The binder covers a surface of the hydrogenase maturation factor HypA, from Enterobacteriaceae, where a helix lies beside an exposed β-strand. A strand of the 63-residue minibinder pairs with that edge, while other binder side chains rest against the helix.

Target sequence: MHELSLAFSVVELLEEQSKSQTFKRVTDVWIDIGALACIEPQALESGLRSASQGTLAQGARFHLRTQPASAWCFECQQPFSTPHHRGDCPRCGSHQIQVAKGDEMRLKEIAVE

Starting binder: QKLWKLISKKVTQKDEKIKEVFDGKKGRIKIDLPFEDKYAIVKVYYRKNGKLYESTYIYEKLQ

Backbone model:
């Protein structure tokens, strides 16, 4: 599963970081999910709970936040909110657009002890 | 079996703008991992002798 594979990647990074630091437990994890990232938040949360069992992140609180996506229209020289990776500027119809943010999942912060 | 390899560590002294920091046992660690990239960047903020420091770790994804 895509979300489960991502969840294992997150937990393994946390374990690698613990080897570089002295902390023994992760209590909170903050994750931003871009609206265009094609990630189901409930599936990711379920995957994180499953992947964290038996690890330093077992029992951690997972804080998932959806982030809006935006694109830039080169014709209008203005940003606009978009639910799609592709499409036209809603103001002028131009195809000359670029997604600026909201197309990725990002692990932002952890709390440790 | 490891997915991540540490490839860089850099320590910089920072201005006092961060309110909650890692103290060697507990605290918060800033991470900025876009999961489609080959690299992960981890930033750890901690206080030592009254000064704020930032350690930046760069990991490479092995698979």
């Amino acid at each position: 599963m895509h979300e489960l594979s991502l969840a294992f990647s997150v937990v393994e990074l946390l374990e690698e970081q613990s080897k570089s630091q002295t902390f023994k437990r992760v209590t909170d994890v903050w994750i931003d999910i871009g609206a265009l990232a094609c990630i189901e938040p409930q599936a990711l949360e379920s995957g994180l709970r499953s992947a964290s069992q038996g690890t330093l992140a077992q029992g951690a609180r997972f804080h998932l936040r959806t982030q809006p996506a935006s694109a830039w229209c080169f014709e209008c020289q203005q940003p606009f909110s978009t639910p799609h990776h592709r499409g036209d500027c809603p103001r002028c119809g131009s195809h000359q657009i670029q997604v600026a943010k909201g197309d990725e999942m990002r692990l932002k912060e952890i709390a440790v002890e | 079996q490891k997915l991540w390899k540490l490839i860089s560590k850099k320590v910089t002294q920072k201005d006092e703008k961060i309110k909650e920091v890692f103290d060697g046992k507990k605290g918060r660690i800033k991470i900025d991992l876009p999961f489609e990239d080959k690299y992960a960047i981890v930033k750890v903020y901690y206080r030592k002798n009254g000064k704020l420091y930032e350690s930046t770790y760069i990991y490479e994804k092995l698979q």

All structures and binding effects described here are computed, not measured.

## Variant 1: position 22

Changing phenylalanine 22 to tyrosine leaves predicted binding about the same. This binder loop residue lies against the target's Gln21, Phe23 and Val112. Tyrosine keeps those contacts and adds hydrogen bonds to the backbone of target Thr22 and Phe23, perhaps gaining little because they replace bonds to water. The starting design stays.

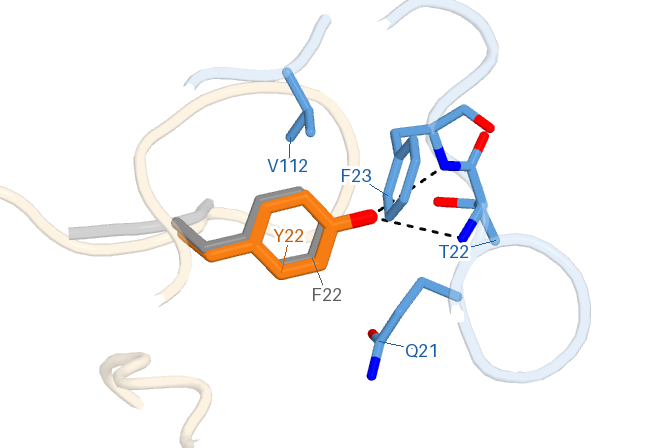
Phenylalanine 22 to tyrosine, with the old side chain in gray, the new in orange, and target Gln21, Thr22, Phe23 and Val112 in blue. Here and below, any dashes link polar atoms that lie close in one sampled model; the discussion ignores those that don't recur across predictions.

## Variant 2: position 31

With isoleucine 31 to valine, the predicted effect is neutral. On the binder's pairing strand, the shorter side chain still touches target Leu107 but no longer reaches Ile110. Its backbone hydrogen bond to target Lys108 survives, and may matter more than the missing methyl group. Isoleucine stays.

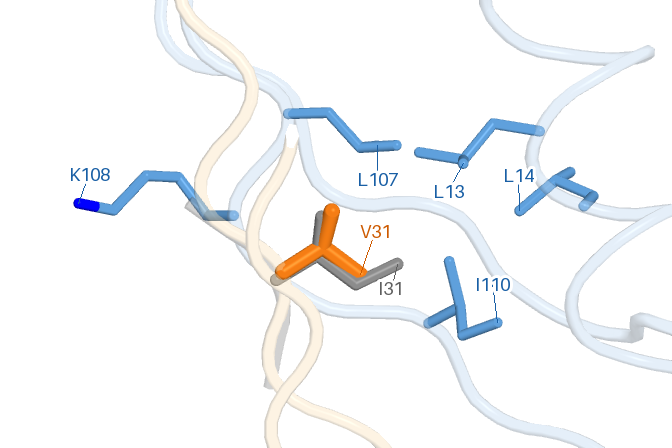
Isoleucine 31 to valine, with target Leu13, Leu14, Leu107, Lys108 and Ile110.

## Variant 3: position 10

Substituting lysine 10 to tyrosine makes the modelled interaction much stronger. Neither residue, on the binder's first strand, makes lasting contact with the target. Elsewhere, binder Lys2 gains a salt bridge to target Glu16, and binder Phe35 and Tyr57 reach target Arg106 and Gln17, while Phe35 and Tyr59 each lose a contact.

Tyrosine suits β-strands and may steady the binder's sheet, but the contacts offer no direct explanation. This becomes the best design so far.

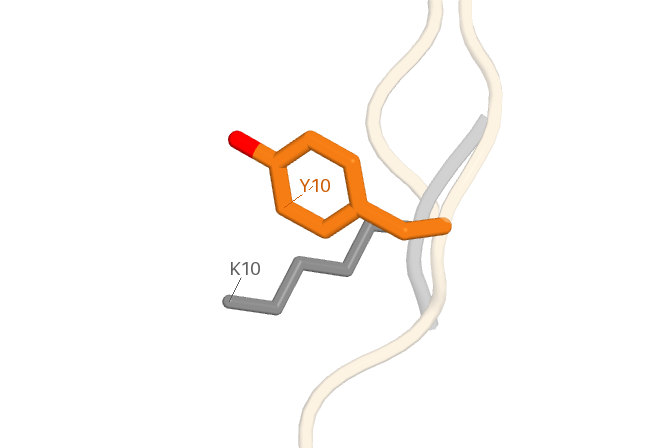
Lysine 10 to tyrosine, with no target residue near enough to be drawn.

## Variant 4: position 57

The variant carrying tyrosine 57 to phenylalanine is predicted to bind worse. From the binder's fourth strand, the ring still rests on target Gln17 and Ser20, but without its hydroxyl it cannot hydrogen-bond to Gln21. Binder Trp4 and Tyr59 also lose some packing against the helix. A large, wholly nonpolar ring may sit poorly among these polar side chains, so the lost bond need not be the cause. Tyrosine stays.

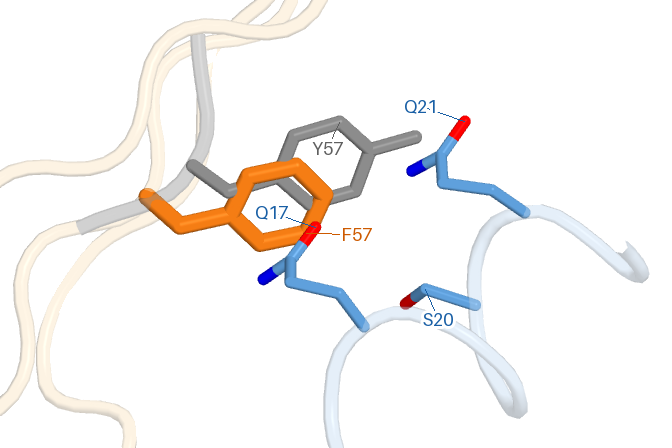
Tyrosine 57 to phenylalanine, beside target Gln17, Ser20 and Gln21.

## Variant 5: position 34

For proline 34 to serine, the predicted effect is strongly positive. Both residues touch target Arg106 from the pairing strand. The contacts change farther away: binder Leu3 moves from target Ser9 to Phe8 and gains a backbone hydrogen bond to Glu12, while binder Trp4 and Phe22 each give up a contact.

Proline restricts the backbone and lacks an amide hydrogen, so serine plausibly lets the strand settle into a better shape. Serine joins Tyr10 in the best design so far.

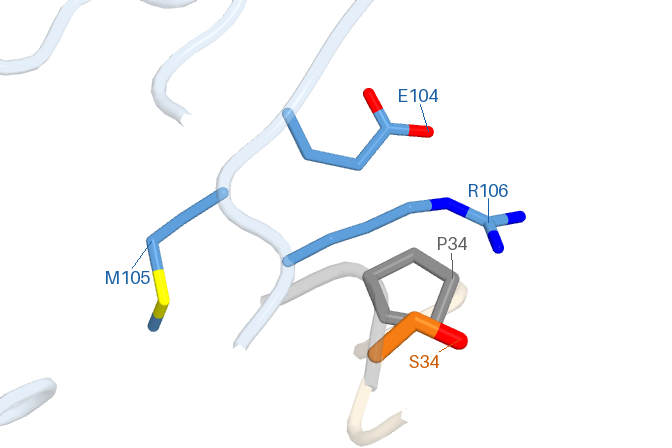
Proline 34 to serine, with target Glu104, Met105 and Arg106.

## Variant 6: position 32

On changing aspartate 32 to lysine, the modelled interaction gets much weaker. The aspartate forms a salt bridge with target Arg106. Lysine instead pairs with target Glu109 and makes a backbone hydrogen bond to Ile110, several residues along the edge, and binder Ser34 loses Arg106.

This suggests that the strand slips out of register, possibly because a positive charge is unwelcome near target Arg106 and Lys108. Aspartate stays.

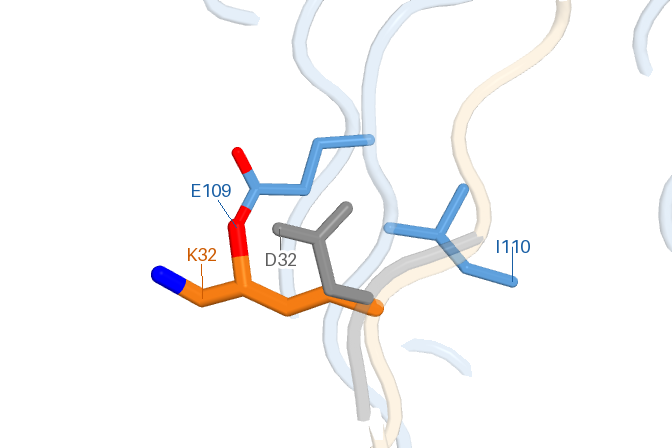
Aspartate 32 to lysine, with the old binder overlaid on the new pose, beside target Glu109 and Ile110.

## Variant 7: position 32

Aspartate 32 to glutamate brings no clear change in predicted binding. The longer side chain trades the salt bridge with target Arg106 for one with Lys108. Binder Ile31 loses its backbone bond to Lys108, while some packing against the helix is gained. Either acid apparently suits this positive patch, and aspartate is kept.

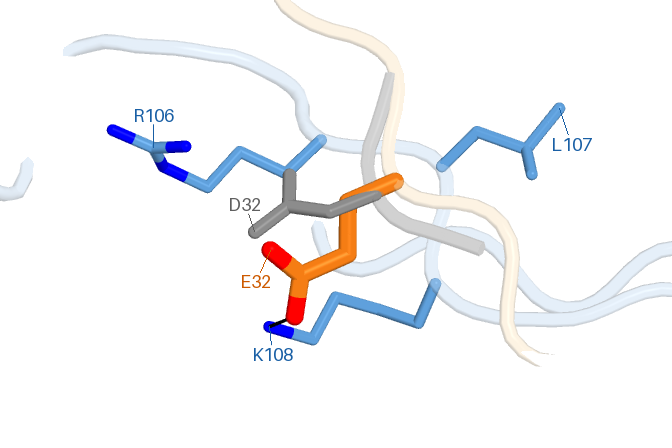
Aspartate 32 to glutamate, with target Arg106, Leu107 and Lys108.

## Variant 8: position 33

With leucine 33 to glutamine, the binder is predicted to bind far worse. Leucine contacts both target Leu13 on the helix and Leu107 on the strand, and shares a backbone hydrogen bond with the latter. Glutamine only grazes this area and loses the bond, and binder Leu3 also lets go of target Phe8 and Glu12.

A polar amide is costly to bury between hydrophobic side chains, which probably loosens the pairing. Leucine stays.

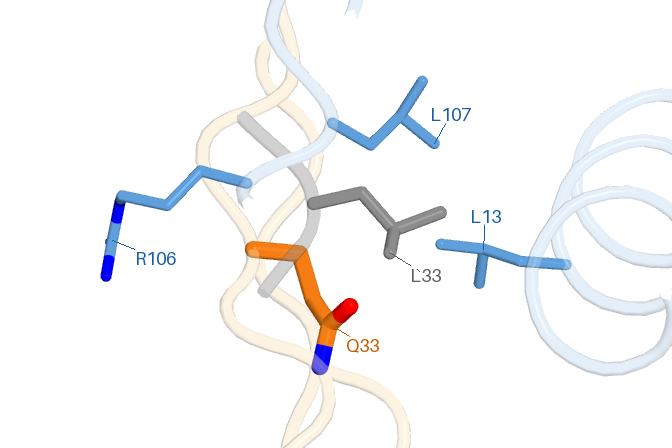
Leucine 33 to glutamine, with target Leu13, Arg106 and Leu107.

## Variant 9: position 22

The predicted effect of phenylalanine 22 to leucine is negligible. In the best design so far, the ring touches only target Gln21, and leucine has no persistent contact at all. Together with the tyrosine result, this suggests that the position contributes little. Phenylalanine remains.

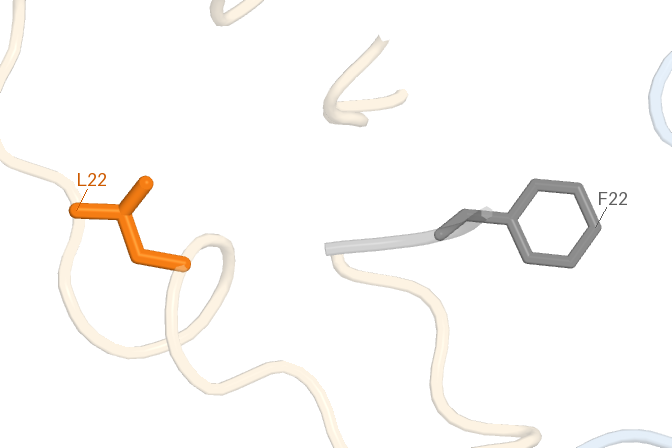
Phenylalanine 22 to leucine, with the old binder overlaid on the new pose and no target residue close enough to show.

## Variant 10: position 20

Glutamate 20 to arginine leaves the modelled interaction about as strong as before. In this binder loop, the substitution turns a like-charge encounter with target Glu109 into a salt bridge, while binder Lys2 loses its bridge to target Glu16. The changes may offset each other, or both may be too exposed to water to count for much. Glutamate stays.

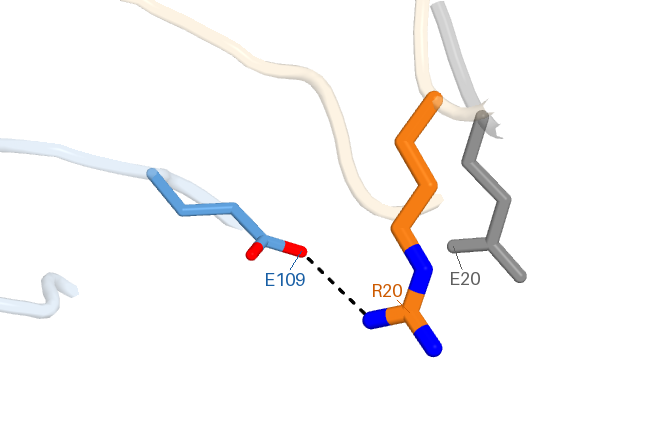
Glutamate 20 to arginine, beside target Glu109.

## Variant 11: position 27

Glycine 27 to tyrosine has a strongly negative predicted effect. Glycine begins the pairing strand with a backbone hydrogen bond to target Val112. Tyrosine leans on Val112 and hydrogen-bonds to target Thr22, but the backbone bond disappears, and binder Leu3 loses its hold on the helix.

The bulky ring probably prevents the close approach that glycine allows, and its new contacts do not compensate. Glycine stays.

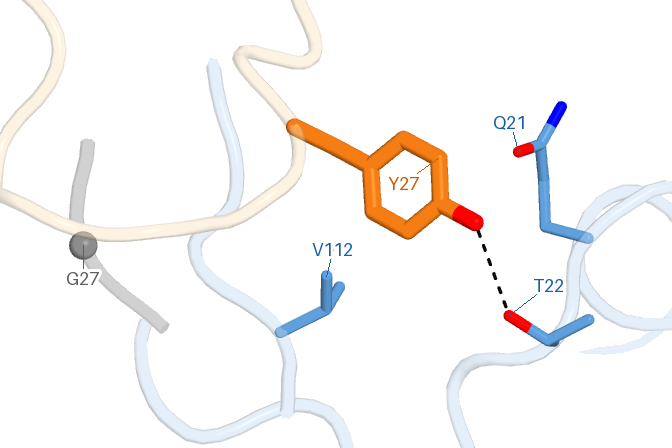
Glycine 27 to tyrosine, with the old binder overlaid on the new pose, near target Gln21, Thr22 and Val112.

## Variant 12: position 57

After tyrosine 57 to alanine, the binder is predicted to bind about equally well. Alanine merely brushes target Gln17, giving up the packing on Ser20 and the hydrogen bond to Gln21. Binder Lys9 gains a hydrogen bond to target Ser20, which may compensate.

The bond to Gln21 therefore looks dispensable, and its loss alone is unlikely to explain the phenylalanine result, although that variant still had Pro34. Tyrosine is kept.

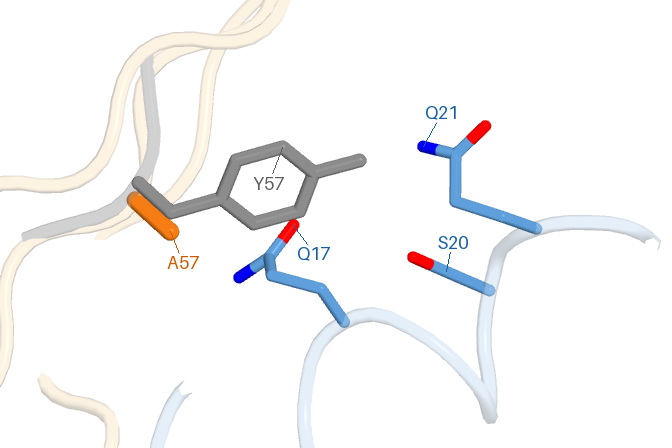
Tyrosine 57 to alanine, with target Gln17, Ser20 and Gln21.

## Variant 13: position 34

The modelled interaction gets far weaker with serine 34 to glycine. Serine rests against target Arg106, whereas glycine hardly reaches Arg106 or Met105. Binder Leu3 returns from target Phe8 to Ser9, and binder Leu3 and Trp4 each lose a hydrogen bond to the helix.

Glycine may leave the strand too flexible, with serine offering a useful middle ground between it and rigid proline. Serine stays.

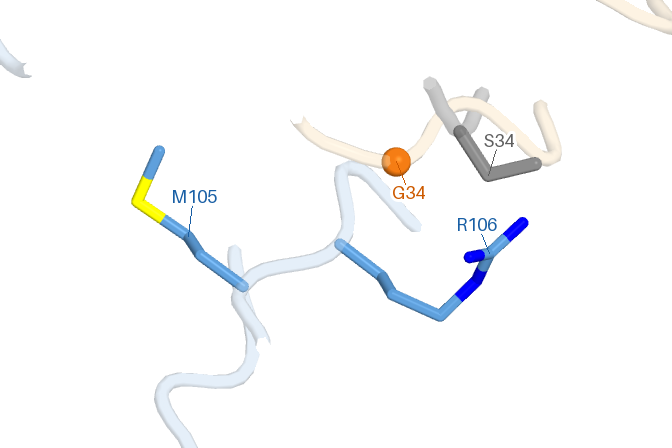
Serine 34 to glycine, with target Met105 and Arg106.

## Variant 14: position 20

Predicted binding holds steady with glutamate 20 to isoleucine. The binder no longer places a negative charge near target Glu109, and isoleucine makes no regular contact. Since neither removing nor reversing the charge helps, the repulsion is probably minor. Glutamate stays.

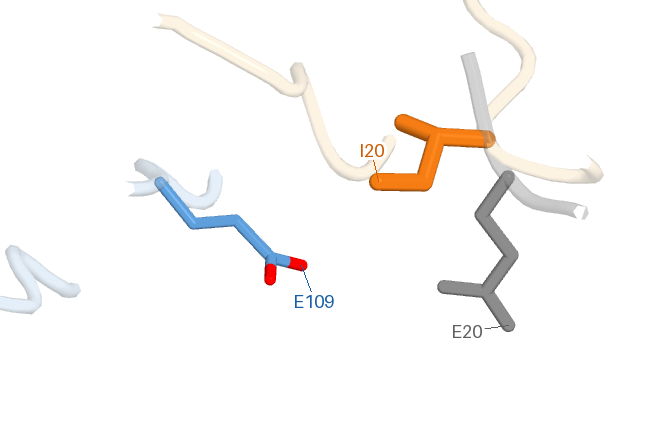
Glutamate 20 to isoleucine, near target Glu109.

## Variant 15: position 2

For lysine 2 to tyrosine, the predicted effect is neutral. Near the binder's N-terminus, lysine forms a salt bridge with target Glu16 but also sits near the positive Lys19. Tyrosine loses both and only skims target Glu12, so the attraction and repulsion may have roughly cancelled. Lysine remains.

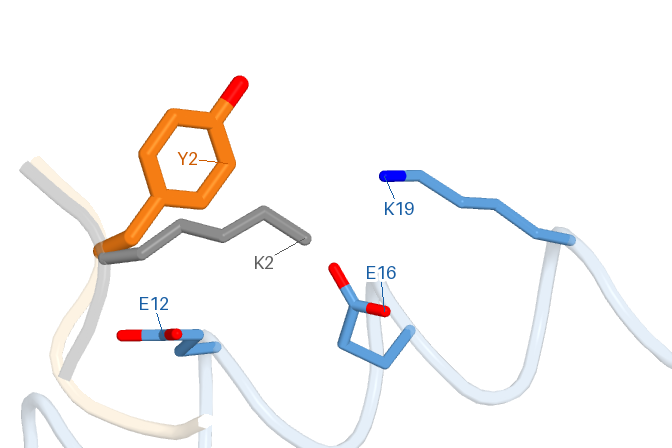
Lysine 2 to tyrosine, with target Glu12, Glu16 and Lys19.

## Variant 16: position 2

Lysine 2 to leucine is predicted to bind neither better nor worse. Leucine exchanges the same two charge interactions for packing against target Glu12. Charged, aromatic and aliphatic side chains all seem acceptable at this edge of the interface, and lysine is kept.

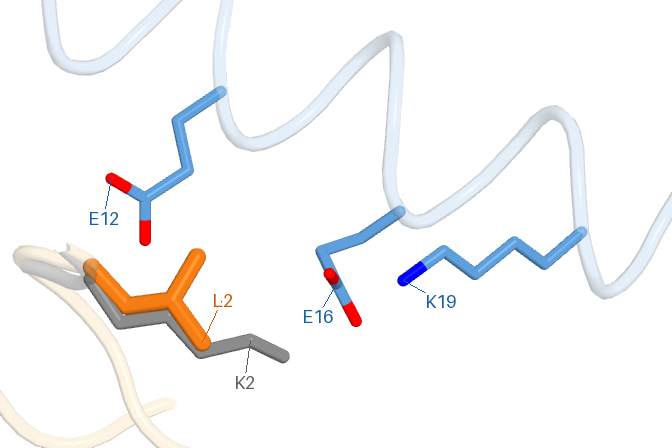
Lysine 2 to leucine, with target Glu12, Glu16 and Lys19.

## Variant 17: position 29

With isoleucine 29 to methionine, the modelled interaction is essentially unchanged. On the pairing strand, methionine keeps the packing against target Phe23, Ile110 and Val112 and the backbone bond to Ile110, and also reaches Gln21. This hydrophobic patch appears to accept either shape. Isoleucine stays.

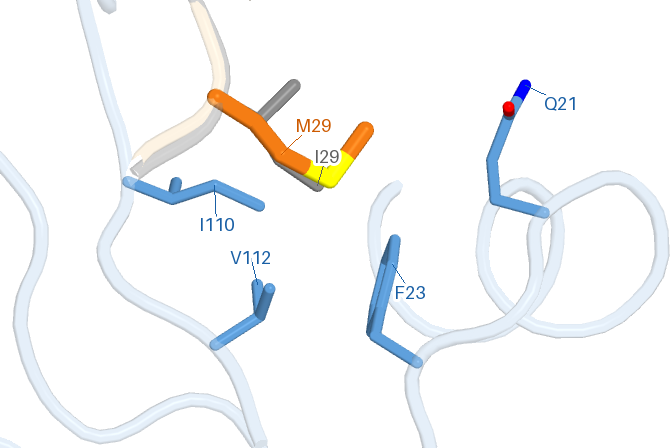
Isoleucine 29 to methionine, with target Gln21, Phe23, Ile110 and Val112.

## The resulting design

The best design overall is variant 5, which carries lysine 10 to tyrosine and proline 34 to serine. It is predicted to bind far better than the starting binder, and its interface is modelled with confidence.

Final binder: QKLWKLISKYVTQKDEKIKEVFDGKKGRIKIDLSFEDKYAIVKVYYRKNGKLYESTYIYEKLQ

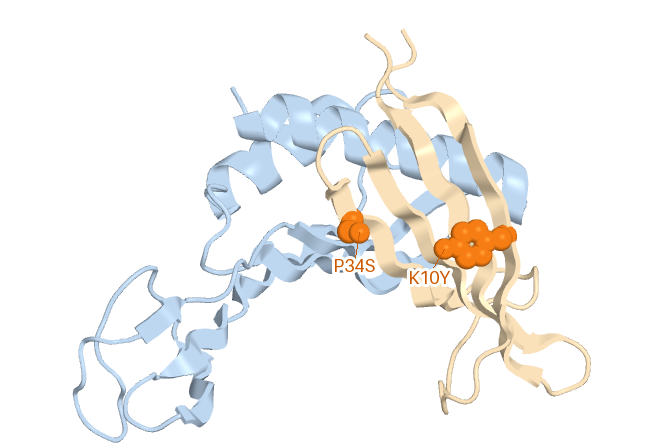
The final complex, with the target in pale blue, the binder in pale orange and the side chains that differ from the start as orange spheres.

## What this target wants

The predictions favor a binder strand that stays in register with the target's edge, with backbone bonds from binder Gly27, Ile29, Ile31 and Leu33 to target Val112, Ile110, Lys108 and Leu107. Along that strand they favor glycine at 27, hydrophobic side chains at 29, 31 and especially 33, an acid at 32 facing target Arg106 or Lys108, and serine at 34. Tyrosine at binder position 10 is also favored, apparently indirectly.

Binder Leu3, Trp4, Phe35 and Tyr59 cover the target helix, though their own substitutions are untested. Binder positions 2, 20 and 22 tolerate every replacement tried, and 57 accepts tyrosine or alanine.

The predictions argue against a bulky ring at binder position 27, a positive charge at 32, a polar side chain at 33, proline or glycine at 34, and phenylalanine at 57. Extra contacts at the rim bring little predicted gain, while the large predicted losses all come from substitutions in the pairing strand.